# Mutating a nanobody against pyocin activator protein PrtN

The target, pyocin activator protein PrtN: MNTQFLLMAQYDGAAIIPLERVCADYFSHLTPEKMKMKVAAGEIDLPLVRMENSQKSARGVHLTDLANYLDERHRTAKEEHEKLMGRRTLRRAS

The starting nanobody, numbered sequentially along its chain: QVQLQESGGGLVQAGGSLRLSCAASGNTSSISVTGWYRQAPGKERELVASILSNGISDYADSVKGRFTISRDNAKNTVYLQMNSLKPEDTAVYYCAAKLRGTNYGNIYNEGFYNYWGQGTQVTVSS

The predicted pose of the binder on its target:
């Protein structure tokens, strides 16, 4: 699976995806404001891009950083799933 | 408001080549993704190749190295050059286009695309 290509197709080739779009598509439990707070607190490891040095500047996410974030979340989820399947296999004594 | 017309299908011997064309007409300037899909008898439709408006492309593993997707912006046409054809490449081939800023999801979902062509049959004999 090529996450970067999928995102490029989804976002029409944009290099920087508006934070509102990223939240709606991948963080539906968060408003953009809550997303900013969690990133600033280090709870979400996803750099936010400002197009200007103003604190009022709109935020975006670089497509490559989003792809890397999604791949890491996938890797972690797969490891946790494999641990659960291993525990289930050990509990099934023959 | 966009129409897609496939052409170039036909019967070809194994090892042969065909070039499929997907000509777009109408309000084509907003197309951001064009894809080629195929459906063999008794199988689900599968992605073959995709190309973005900036020319970046990707392929299914089963066709890498044999098929090439390309775009002629002057003709509003996307091509699929199919080389080293095998009997398992036999299918109806469909062209699909996504408009910029529309539809969510990914290129593996049929609902991702706004427009589909009617399909062109490719038959590869042994």
């Amino acid at each position: 699976m090529n996450t970067q290509f999928l995102l490029m197709a989804q976002y029409d080739g944009a290099a920087i995806i508006p934070l509102e779009r990223v939240c709606a598509d991948y963080f539906s439990h968060l408003t953009p404001e809550k997303m900013k707070m969690k990133v600033a607190a280090g709870e979400i490891d996803l750099p936010l891009v400002r197009m200007e040095n103003s604190q009022k500047s709109a935020r975006g996410v670089h497509l490559t950083d989003l792809a890397n974030y999604l791949d890491e979340r996938h890797r972690t989820a797969k490891e946790e799933h494999e641990k659960l399947m291993g525990r289930r296999t050990l509990r099934r004594a023959s | 408001q966009v129409q897609l017309q496939e052409s170039g299908g036909g019967l070809v011997q194994a090892g042969g080549s065909l070039r499929l064309s997907c000509a777009a007409s109408g309000n084509t300037s907003s197309i951001s993704v064009t894809g080629w899909y195929r459906q063999a008898p008794g199988k689900e439709r599968e992605l073959v190749a995709s190309i973005l408006s900036n020319g970046i492309s990707d392929y299914a593993d089963s066709v890498k190295g044999r098929f090439t997707i390309s775009r002629d912006n002057a003709k509003n046409t996307v091509y699929l050059q199919m080389n080293s054809l095998k009997p398992e490449d036999t299918a109806v081939y469909y062209c699909a286009a996504k408009l910029r800023g529309t539809n969510y999801g990914n290129i593996y979902n049929e609902g991702f695309y706004n427009y589909w062509g009617q399909g062109t049959q490719v038959t590869v004999s042994s």

All structures and changes in binding described here were predicted by a computational model, not measured.

## Round 1

The nanobody received Val33→Ala, Ser57→Thr, Asn103→Tyr and Asn109→Asp. Val33 in CDR1 had rested on target Ala9, Ser57 in CDR2 had grazed target Phe5, and neither CDR3 asparagine had a steady partner.

The variant was less likely to bind, by the model, so the starting design stayed. No reliable pose emerged, leaving the responsible mutation unknown.

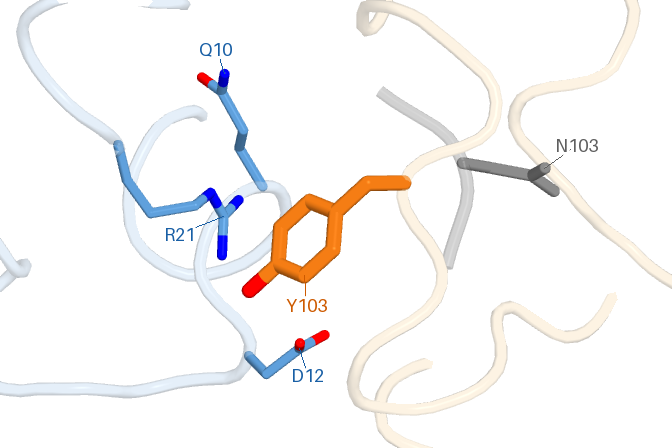
Asn103→Tyr overlaid on the earlier pose near target Gln10, Asp12 and Arg21, with the old side chain gray, the new one orange and target residues blue. Here and below, any dashes link polar atoms that lie close in one sampled model; some don't hold up in repeat predictions, and the text doesn't count them.

## Round 2

A stretch of CDR3 changed through Tyr104→Gln, Gly105→Leu, Asn106→Leu and Ile107→Pro. Tyr104 had lain against target Arg21 and Ile107 against target Phe5 and Leu6. Gly105 had brushed target Gln10, and Asn106 had made no lasting contact.

The model judged this variant more likely to bind, and it became the best design so far. Gln104 lay against target Tyr11 and Arg21, hydrogen-bonding to Arg21 and, through its backbone, to Gln10. Leu106 covered target Leu6 and Gln10, Pro107 met Leu6 and Ala9, and Leu105 stayed peripheral. Binder Ser50 and Tyr108 also reached target Met1, while Phe112 lost target Gln10. Fuller nonpolar coverage of the target's N-terminal helix may have helped, though the gain belonged to the mutations as a group.

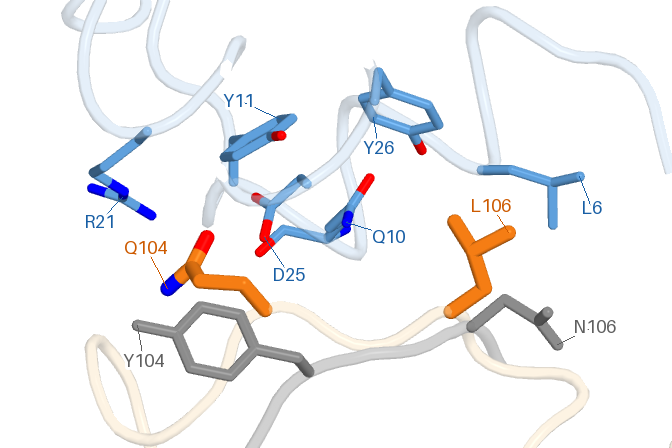
Tyr104→Gln and Asn106→Leu with target Leu6, Gln10, Tyr11 and Arg21.

## Round 3

Val33→Thr altered the CDR1 residue that sat against target Ala9.

Predicted binding became more likely, and the threonine was carried forward. It only skimmed Ala9, so the contacts did not explain the gain. Threonine keeps valine's branched shape but trades a methyl for a hydroxyl, which perhaps suited the loop's surroundings.

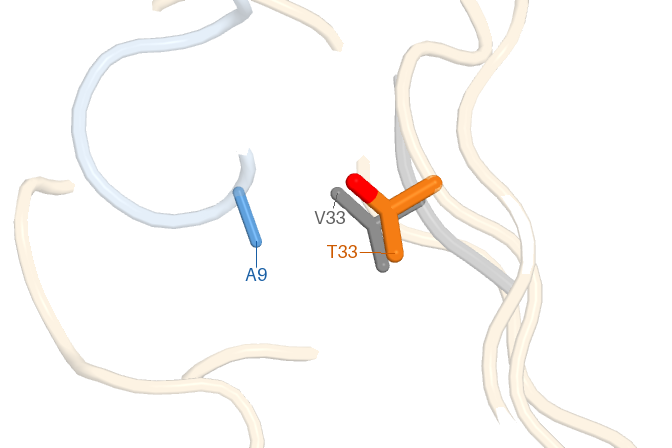
Val33→Thr beside target Ala9.

## Round 4

Gln104→Tyr restored the original residue at this CDR3 position. In the best design so far, the glutamine lay on target Arg21 and hydrogen-bonded to Arg21 and Asp25, while its backbone bonded to Gln10.

With tyrosine, the design was more likely to bind, by the model, and the mutation was kept. Tyr104 retained the backbone bond and lay against target Tyr11 and Arg21, without the bonds to Arg21 and Asp25. A broad ring probably served this surface better than polar bonds that compete with water. It also suggested that the gain in round 2 had come from the other mutations.

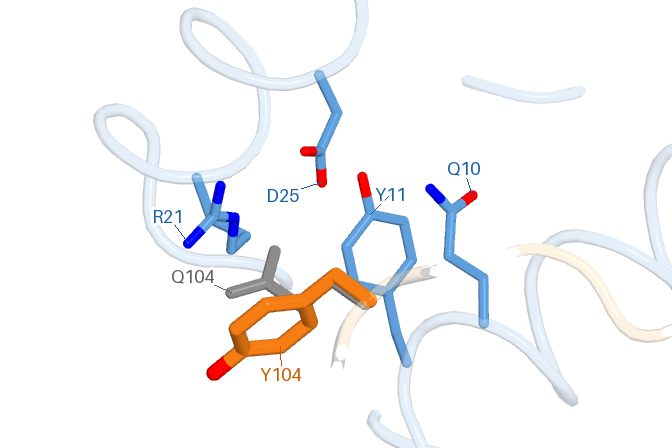
Gln104→Tyr among target Gln10, Tyr11, Arg21 and Asp25.

## Round 5

Leu105→Asn put an amide at a CDR3 position that had only glancing contact with target Gln10.

The model made binding less likely, and leucine stayed. Asparagine touched Gln10 just as lightly, so the contacts offered no explanation; an effect on loop shape was possible.

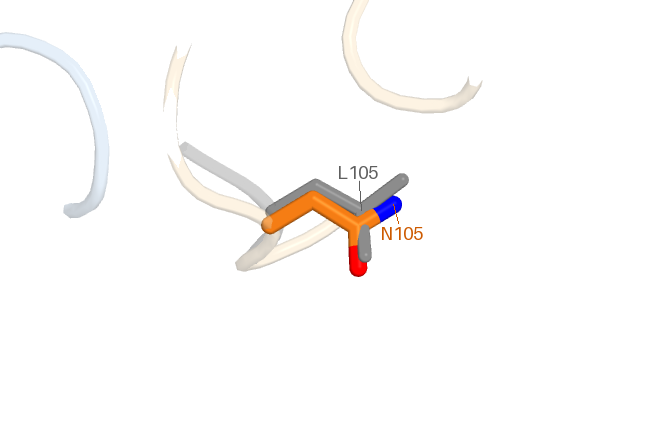
Leu105→Asn, with no target residue near enough to draw.

## Round 6

Ser57→Gln and Asp58→Asn in CDR2 came with Tyr104→Leu and Phe112→Asp in CDR3. Ser57 had grazed target Phe5, while Asp58 had contacted target Met1 and Phe5 and hydrogen-bonded to the Asn2 backbone. Tyr104 had engaged target Gln10, Tyr11 and Arg21, and Phe112 had covered target Ala9.

This combination was far less likely to bind, by the model, and was dropped. It could not be placed with confidence. Losing both rings and bringing a charge toward Ala9 were plausible causes.

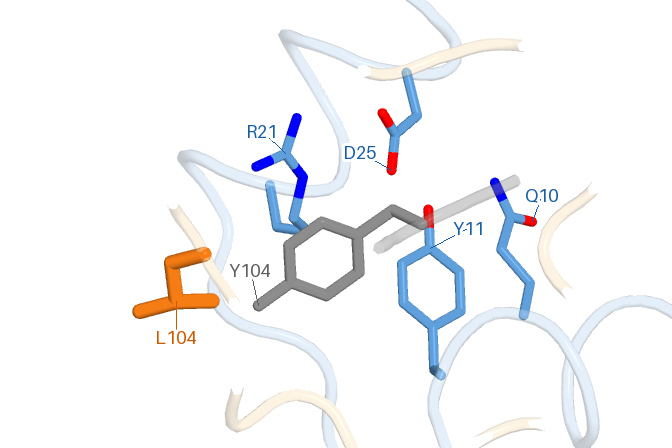
Tyr104→Leu overlaid on the earlier pose, with target Gln10, Tyr11, Arg21 and Asp25.

## Round 7

CDR3 took Asn103→Leu, Tyr104→Asn, Leu105→Gly and Tyr108→Phe. Asn103 and Leu105 had brushed target Gln10, and the Tyr104 ring had lain on target Tyr11 and Arg21. Tyr108 had touched target Leu6 and hydrogen-bonded to the Met1 backbone.

The predicted chance of binding fell sharply, and none of these was kept. Without a dependable pose, the suspects were the lost ring at 104, the lost hydroxyl at 108 and a glycine that could loosen the loop.

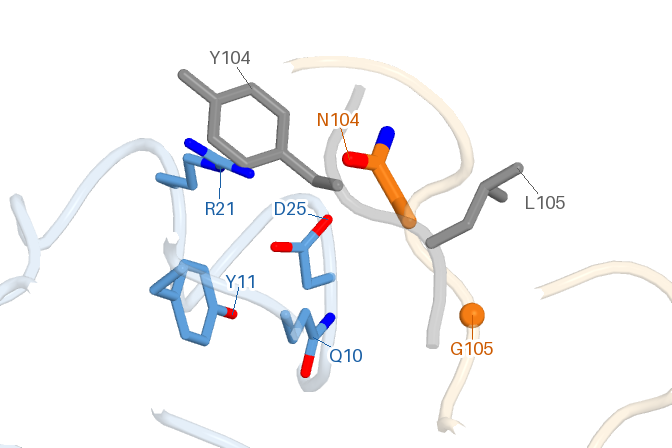
Tyr104→Asn and Leu105→Gly with target Gln10, Tyr11, Arg21 and Asp25.

## Round 8

The mutations were Ser32→Thr, Asp58→Leu, Leu105→Ser and Pro107→Ile. Ser32 in CDR1 had hydrogen-bonded to target Asp12, and Asp58 to the target's Asn2 backbone. Leu105 had skimmed target Gln10, and Pro107 had sat on target Leu6 and Ala9.

By the model, binding was much less likely, so the best design so far stood. The pose was uncertain. Leucine's side chain could not replace the Asp58 hydrogen bond, and removing proline may have relaxed CDR3, but neither effect was isolated.

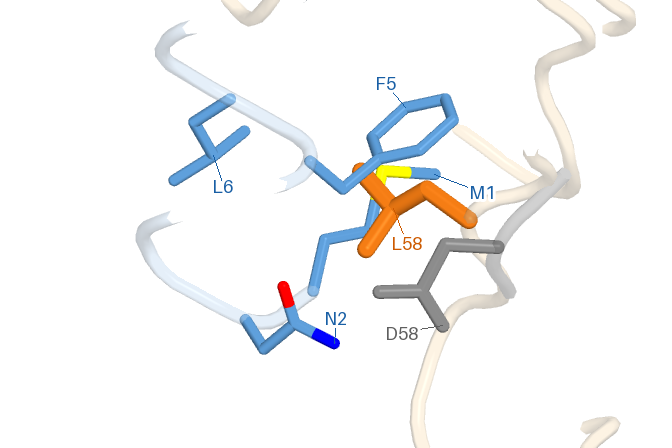
Asp58→Leu overlaid on the earlier pose, with target Met1, Asn2, Phe5 and Leu6.

## Round 9

Leu106→Lys introduced a charge where CDR3 had covered target Leu6 and Gln10.

The lysine variant was predicted to be less likely to bind and was set aside. Lys106 kept Gln10 and reached target Tyr26 but left Leu6, and binder Tyr108 lost its bond to the target's Met1 backbone. Contact with Tyr26 apparently did not repay the loss of leucine-on-leucine packing and that bond.

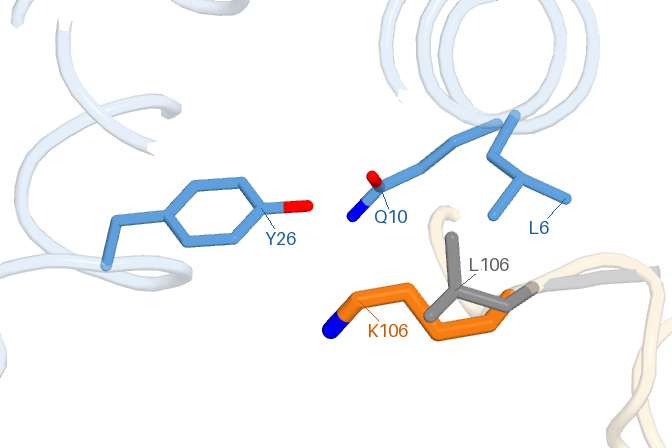
Leu106→Lys with target Leu6, Gln10 and Tyr26.

## Round 10

Arg100→Tyr replaced a CDR3 residue that leaned on target Asp12.

The modelled likelihood of binding was about the same, and arginine remained. Tyrosine leaned on Asp12 too, suggesting that this position supplied contact surface more than a needed charge.

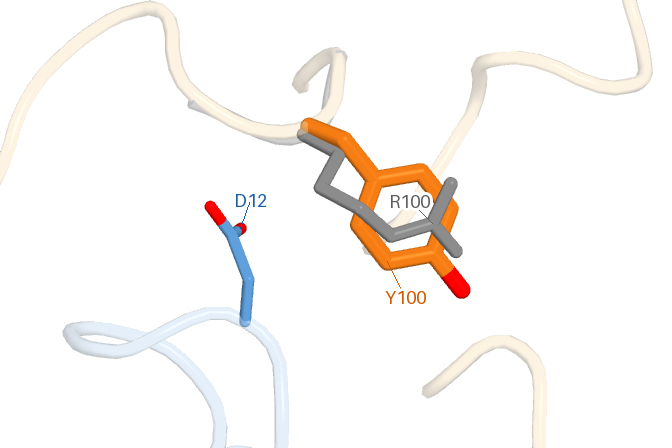
Arg100→Tyr beside target Asp12.

## Round 11

Ser32→Asn, Ser50→Phe, Asp58→Val and Arg100→Tyr spanned all three CDRs. Ser32 and Arg100 had contacted target Asp12. Ser50 and Asp58 had lain against target Met1 and Phe5, with Asp58 also bonding to the Asn2 backbone.

The model rated this variant far less likely to bind, and it was discarded. Asn32 and Tyr100 preserved the Asp12 contacts, but Phe50 moved onto target Leu6 and Ala9, and Val58 kept its packing without the hydrogen bond. Binder Leu52 also lost target Phe5, and Tyr108 its bond to target Met1. Extra bulk at 50 and lost polarity at 58 may together have disturbed the fit around the target's N-terminus.

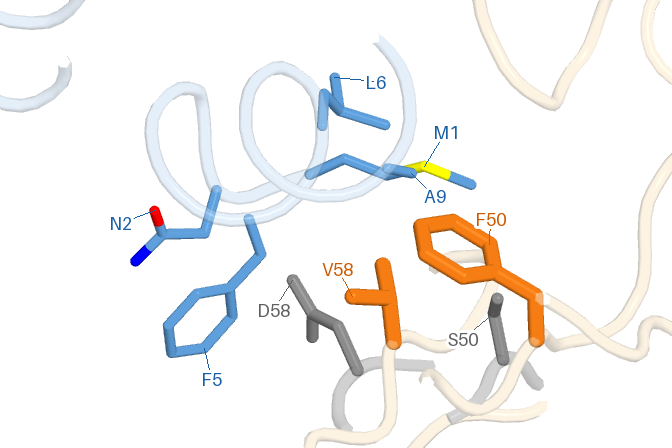
Asp58→Val and Ser50→Phe with target Met1, Asn2, Phe5, Leu6 and Ala9.

## Round 12

Tyr59→Val shortened a CDR2 side chain in marginal contact with target Met1.

The design was about as likely to bind as before, by the model, so tyrosine stayed. Valine's contact was equally marginal, implying that the ring contributed little.

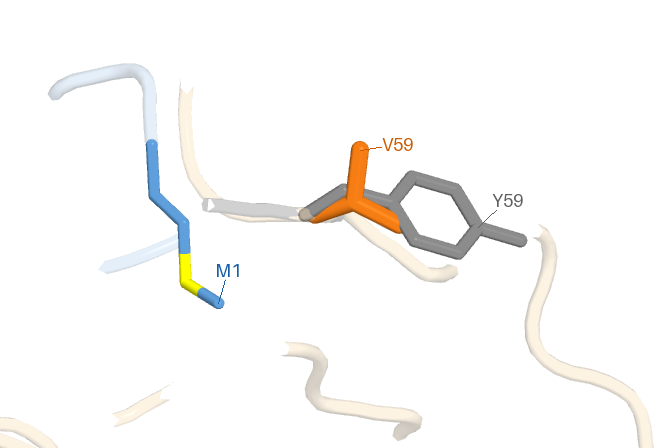
Tyr59→Val near target Met1.

## Round 13

CDR2 received Ser50→Val, Leu52→Trp, Asp58→Glu and Tyr59→Phe. Leu52 had nestled among target Phe5, Met8 and Ala9. Ser50 and Asp58 had met target Met1 and Phe5, Asp58 had bonded to target Asn2, and Tyr59 had grazed Met1.

Binding became far less likely in the prediction, and the set was rejected. No trustworthy pose was found. Tryptophan may have been too large for leucine's place, with the bigger residues at 50 and 58 adding to the crowding.

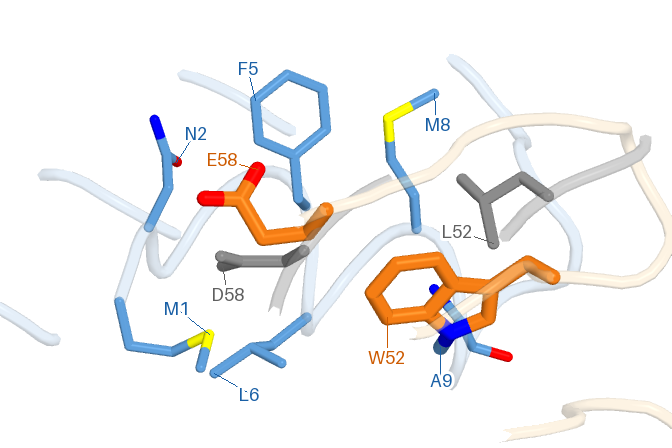
Leu52→Trp and Asp58→Glu with target Met1, Asn2, Phe5, Met8 and Ala9.

## Round 14

This round combined Leu52→Ala, Arg100→Val, Leu105→Ala and Tyr108→Arg. Leu52 had covered target Phe5, Met8 and Ala9, and Tyr108 had engaged target Met1 and Leu6. Arg100 had rested on target Asp12, and Leu105 had brushed target Gln10.

The result was much less likely to bind, by the model, and went no further. Its placement was unresolved. Smaller side chains could have uncovered the helix's nonpolar face, while arginine would bring a charge toward Leu6.

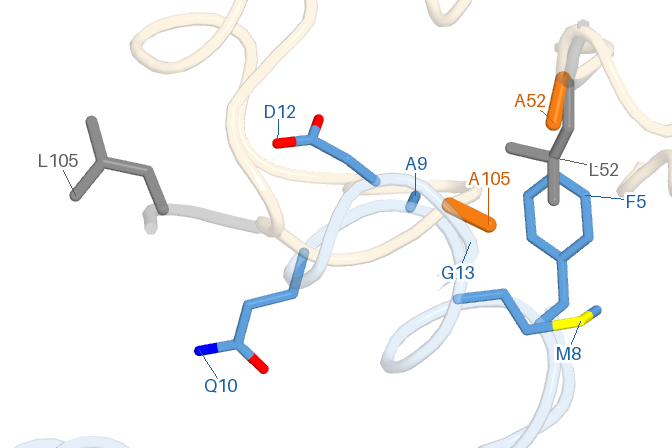
Leu52→Ala and Leu105→Ala overlaid on the earlier pose, with target Phe5, Met8, Ala9 and Gln10.

## Round 15

Tyr104→Asp replaced the CDR3 ring lying on target Tyr11 and Arg21 with a short acid.

The model found it less likely to bind, and tyrosine was retained. Asp104 kept the backbone bond to target Gln10 and formed a salt bridge with Arg21, but sat near the target's negatively charged Asp25. Repulsion and lost packing probably outweighed the bridge. As with glutamine, polar pairing did not match the ring.

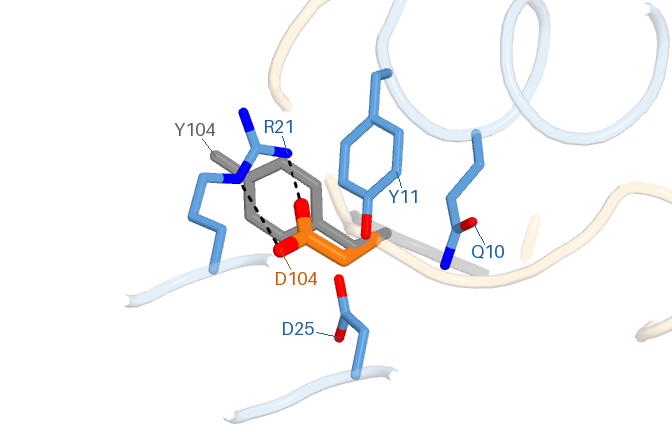
Tyr104→Asp among target Gln10, Tyr11, Arg21 and Asp25.

## Round 16

Ile56→Asp, Asp58→Val and Tyr59→Trp in CDR2 accompanied Leu106→His in CDR3. Ile56 had lain on target Phe5 and Met8, and Leu106 on target Leu6 and Gln10. Asp58 had engaged target Met1, Asn2 and Phe5, with Tyr59 just reaching Met1.

The computed likelihood of binding dropped steeply, leaving the best design so far unchanged. There was no convincing pose, but polar residues at 56 and 106 would plausibly suit their nonpolar partners poorly.

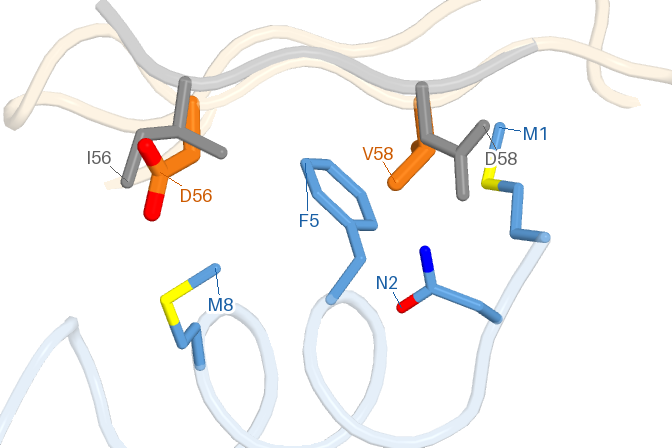
Asp58→Val and Ile56→Asp overlaid on the earlier pose, with target Met1, Asn2, Phe5 and Met8.

## Round 17

Leu52→Trp, Asp58→Trp, Lys98→Ser and Leu106→Trp were made together. Lys98 in CDR3 had formed a salt bridge with target Asp12, both leucines had lain along the target's N-terminal helix, and Asp58 had bonded to its Asn2 backbone.

By the model, this design was far less likely to bind, and it was not kept. It had no well-defined pose, so possible crowding by the tryptophans could not be separated from loss of the salt bridge.

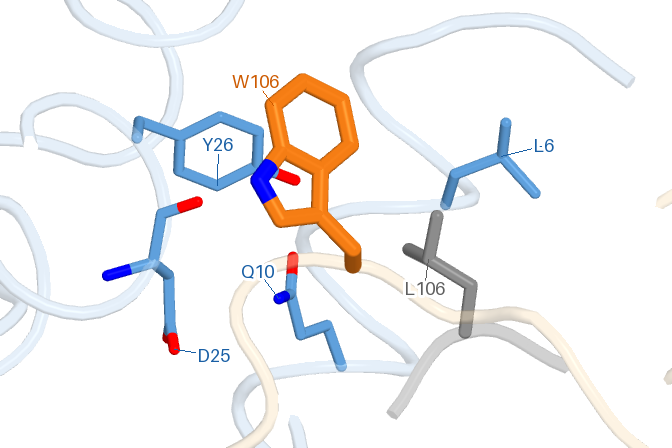
Leu106→Trp overlaid on the earlier pose, with target Leu6, Gln10, Asp25 and Tyr26.

## Round 18

Pro107→Asn changed the CDR3 residue seated on target Leu6 and Ala9.

That alone made predicted binding far less likely, and proline stayed. The model could not settle on a pose. Proline probably provided both a compact nonpolar surface and a restrained backbone, neither of which asparagine offers.

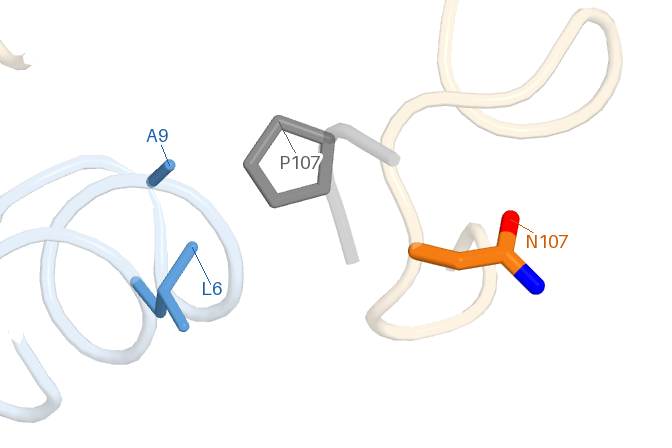
Pro107→Asn overlaid on the earlier pose, with target Leu6 and Ala9.

## Round 19

Phe112→Leu exchanged the CDR3 ring over target Ala9 for a smaller nonpolar side chain.

The variant was much less likely to bind, by the model, so phenylalanine remained. No reliable pose resulted. The modest Ala9 contact hardly explained so large a loss; the ring may also have supported CDR3 from within.

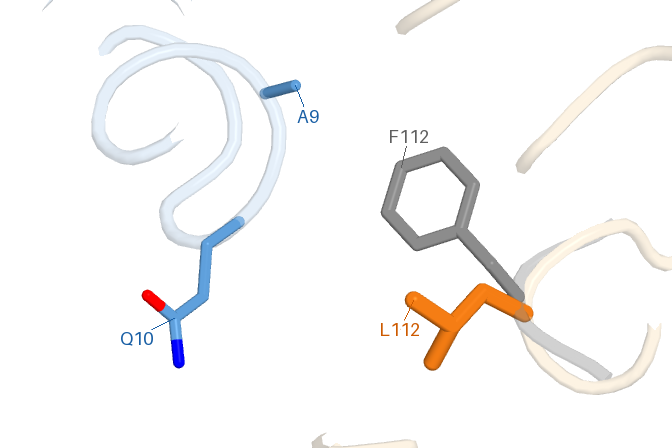
Phe112→Leu overlaid on the earlier pose, with target Ala9 and Gln10.

## The final design and what PrtN wants

The best design overall came from round 4 and carried Val33→Thr, Gly105→Leu, Asn106→Leu and Ile107→Pro. By the model, it was far more likely to bind than the start, with moderate confidence in its interface.

Its sequence: QVQLQESGGGLVQAGGSLRLSCAASGNTSSISTTGWYRQAPGKERELVASILSNGISDYADSVKGRFTISRDNAKNTVYLQMNSLKPEDTAVYYCAAKLRGTNYLLPYNEGFYNYWGQGTQVTVSS

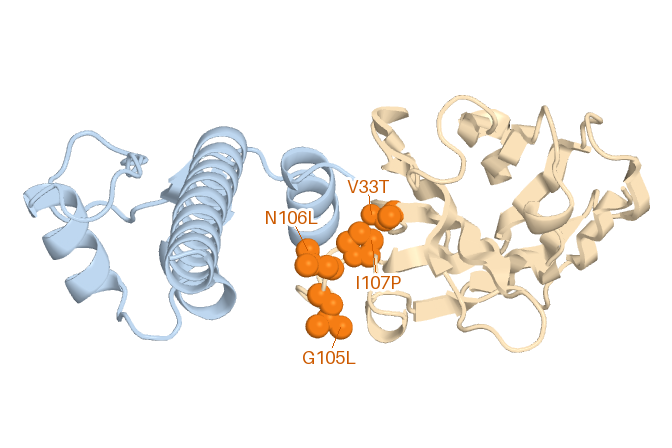
The final complex, with the target pale blue, the binder pale orange and side chains that differ from the start as orange spheres.

The predictions favored close nonpolar coverage of the target's N-terminal helix: binder Leu52 and Ile56 over target Phe5 and Met8, and binder Leu106, Pro107 and Phe112 across target Leu6, Ala9 and Gln10. Single mutations supported proline at 107 and phenylalanine at 112 most strongly, followed by leucine at 106 and a tyrosine at 104 against target Tyr11 and Arg21. Binder Thr33 and Leu105 were also preferred, for reasons their contacts did not reveal.

Polar contacts flanked this patch. Binder Ser32, Lys98 and the Gly101 backbone held target Asp12, while binder Asp58 and Tyr108 bonded to the target's N-terminal backbone, though none was tested alone. Binder positions 59 and 100 each tolerated a substitution.

The predictions argued against an acid at 104, lysine at 106, asparagine at 105 or 107, and leucine at 112. Combined mutations also cautioned, less directly, against adding bulk at 50, 52 or 58.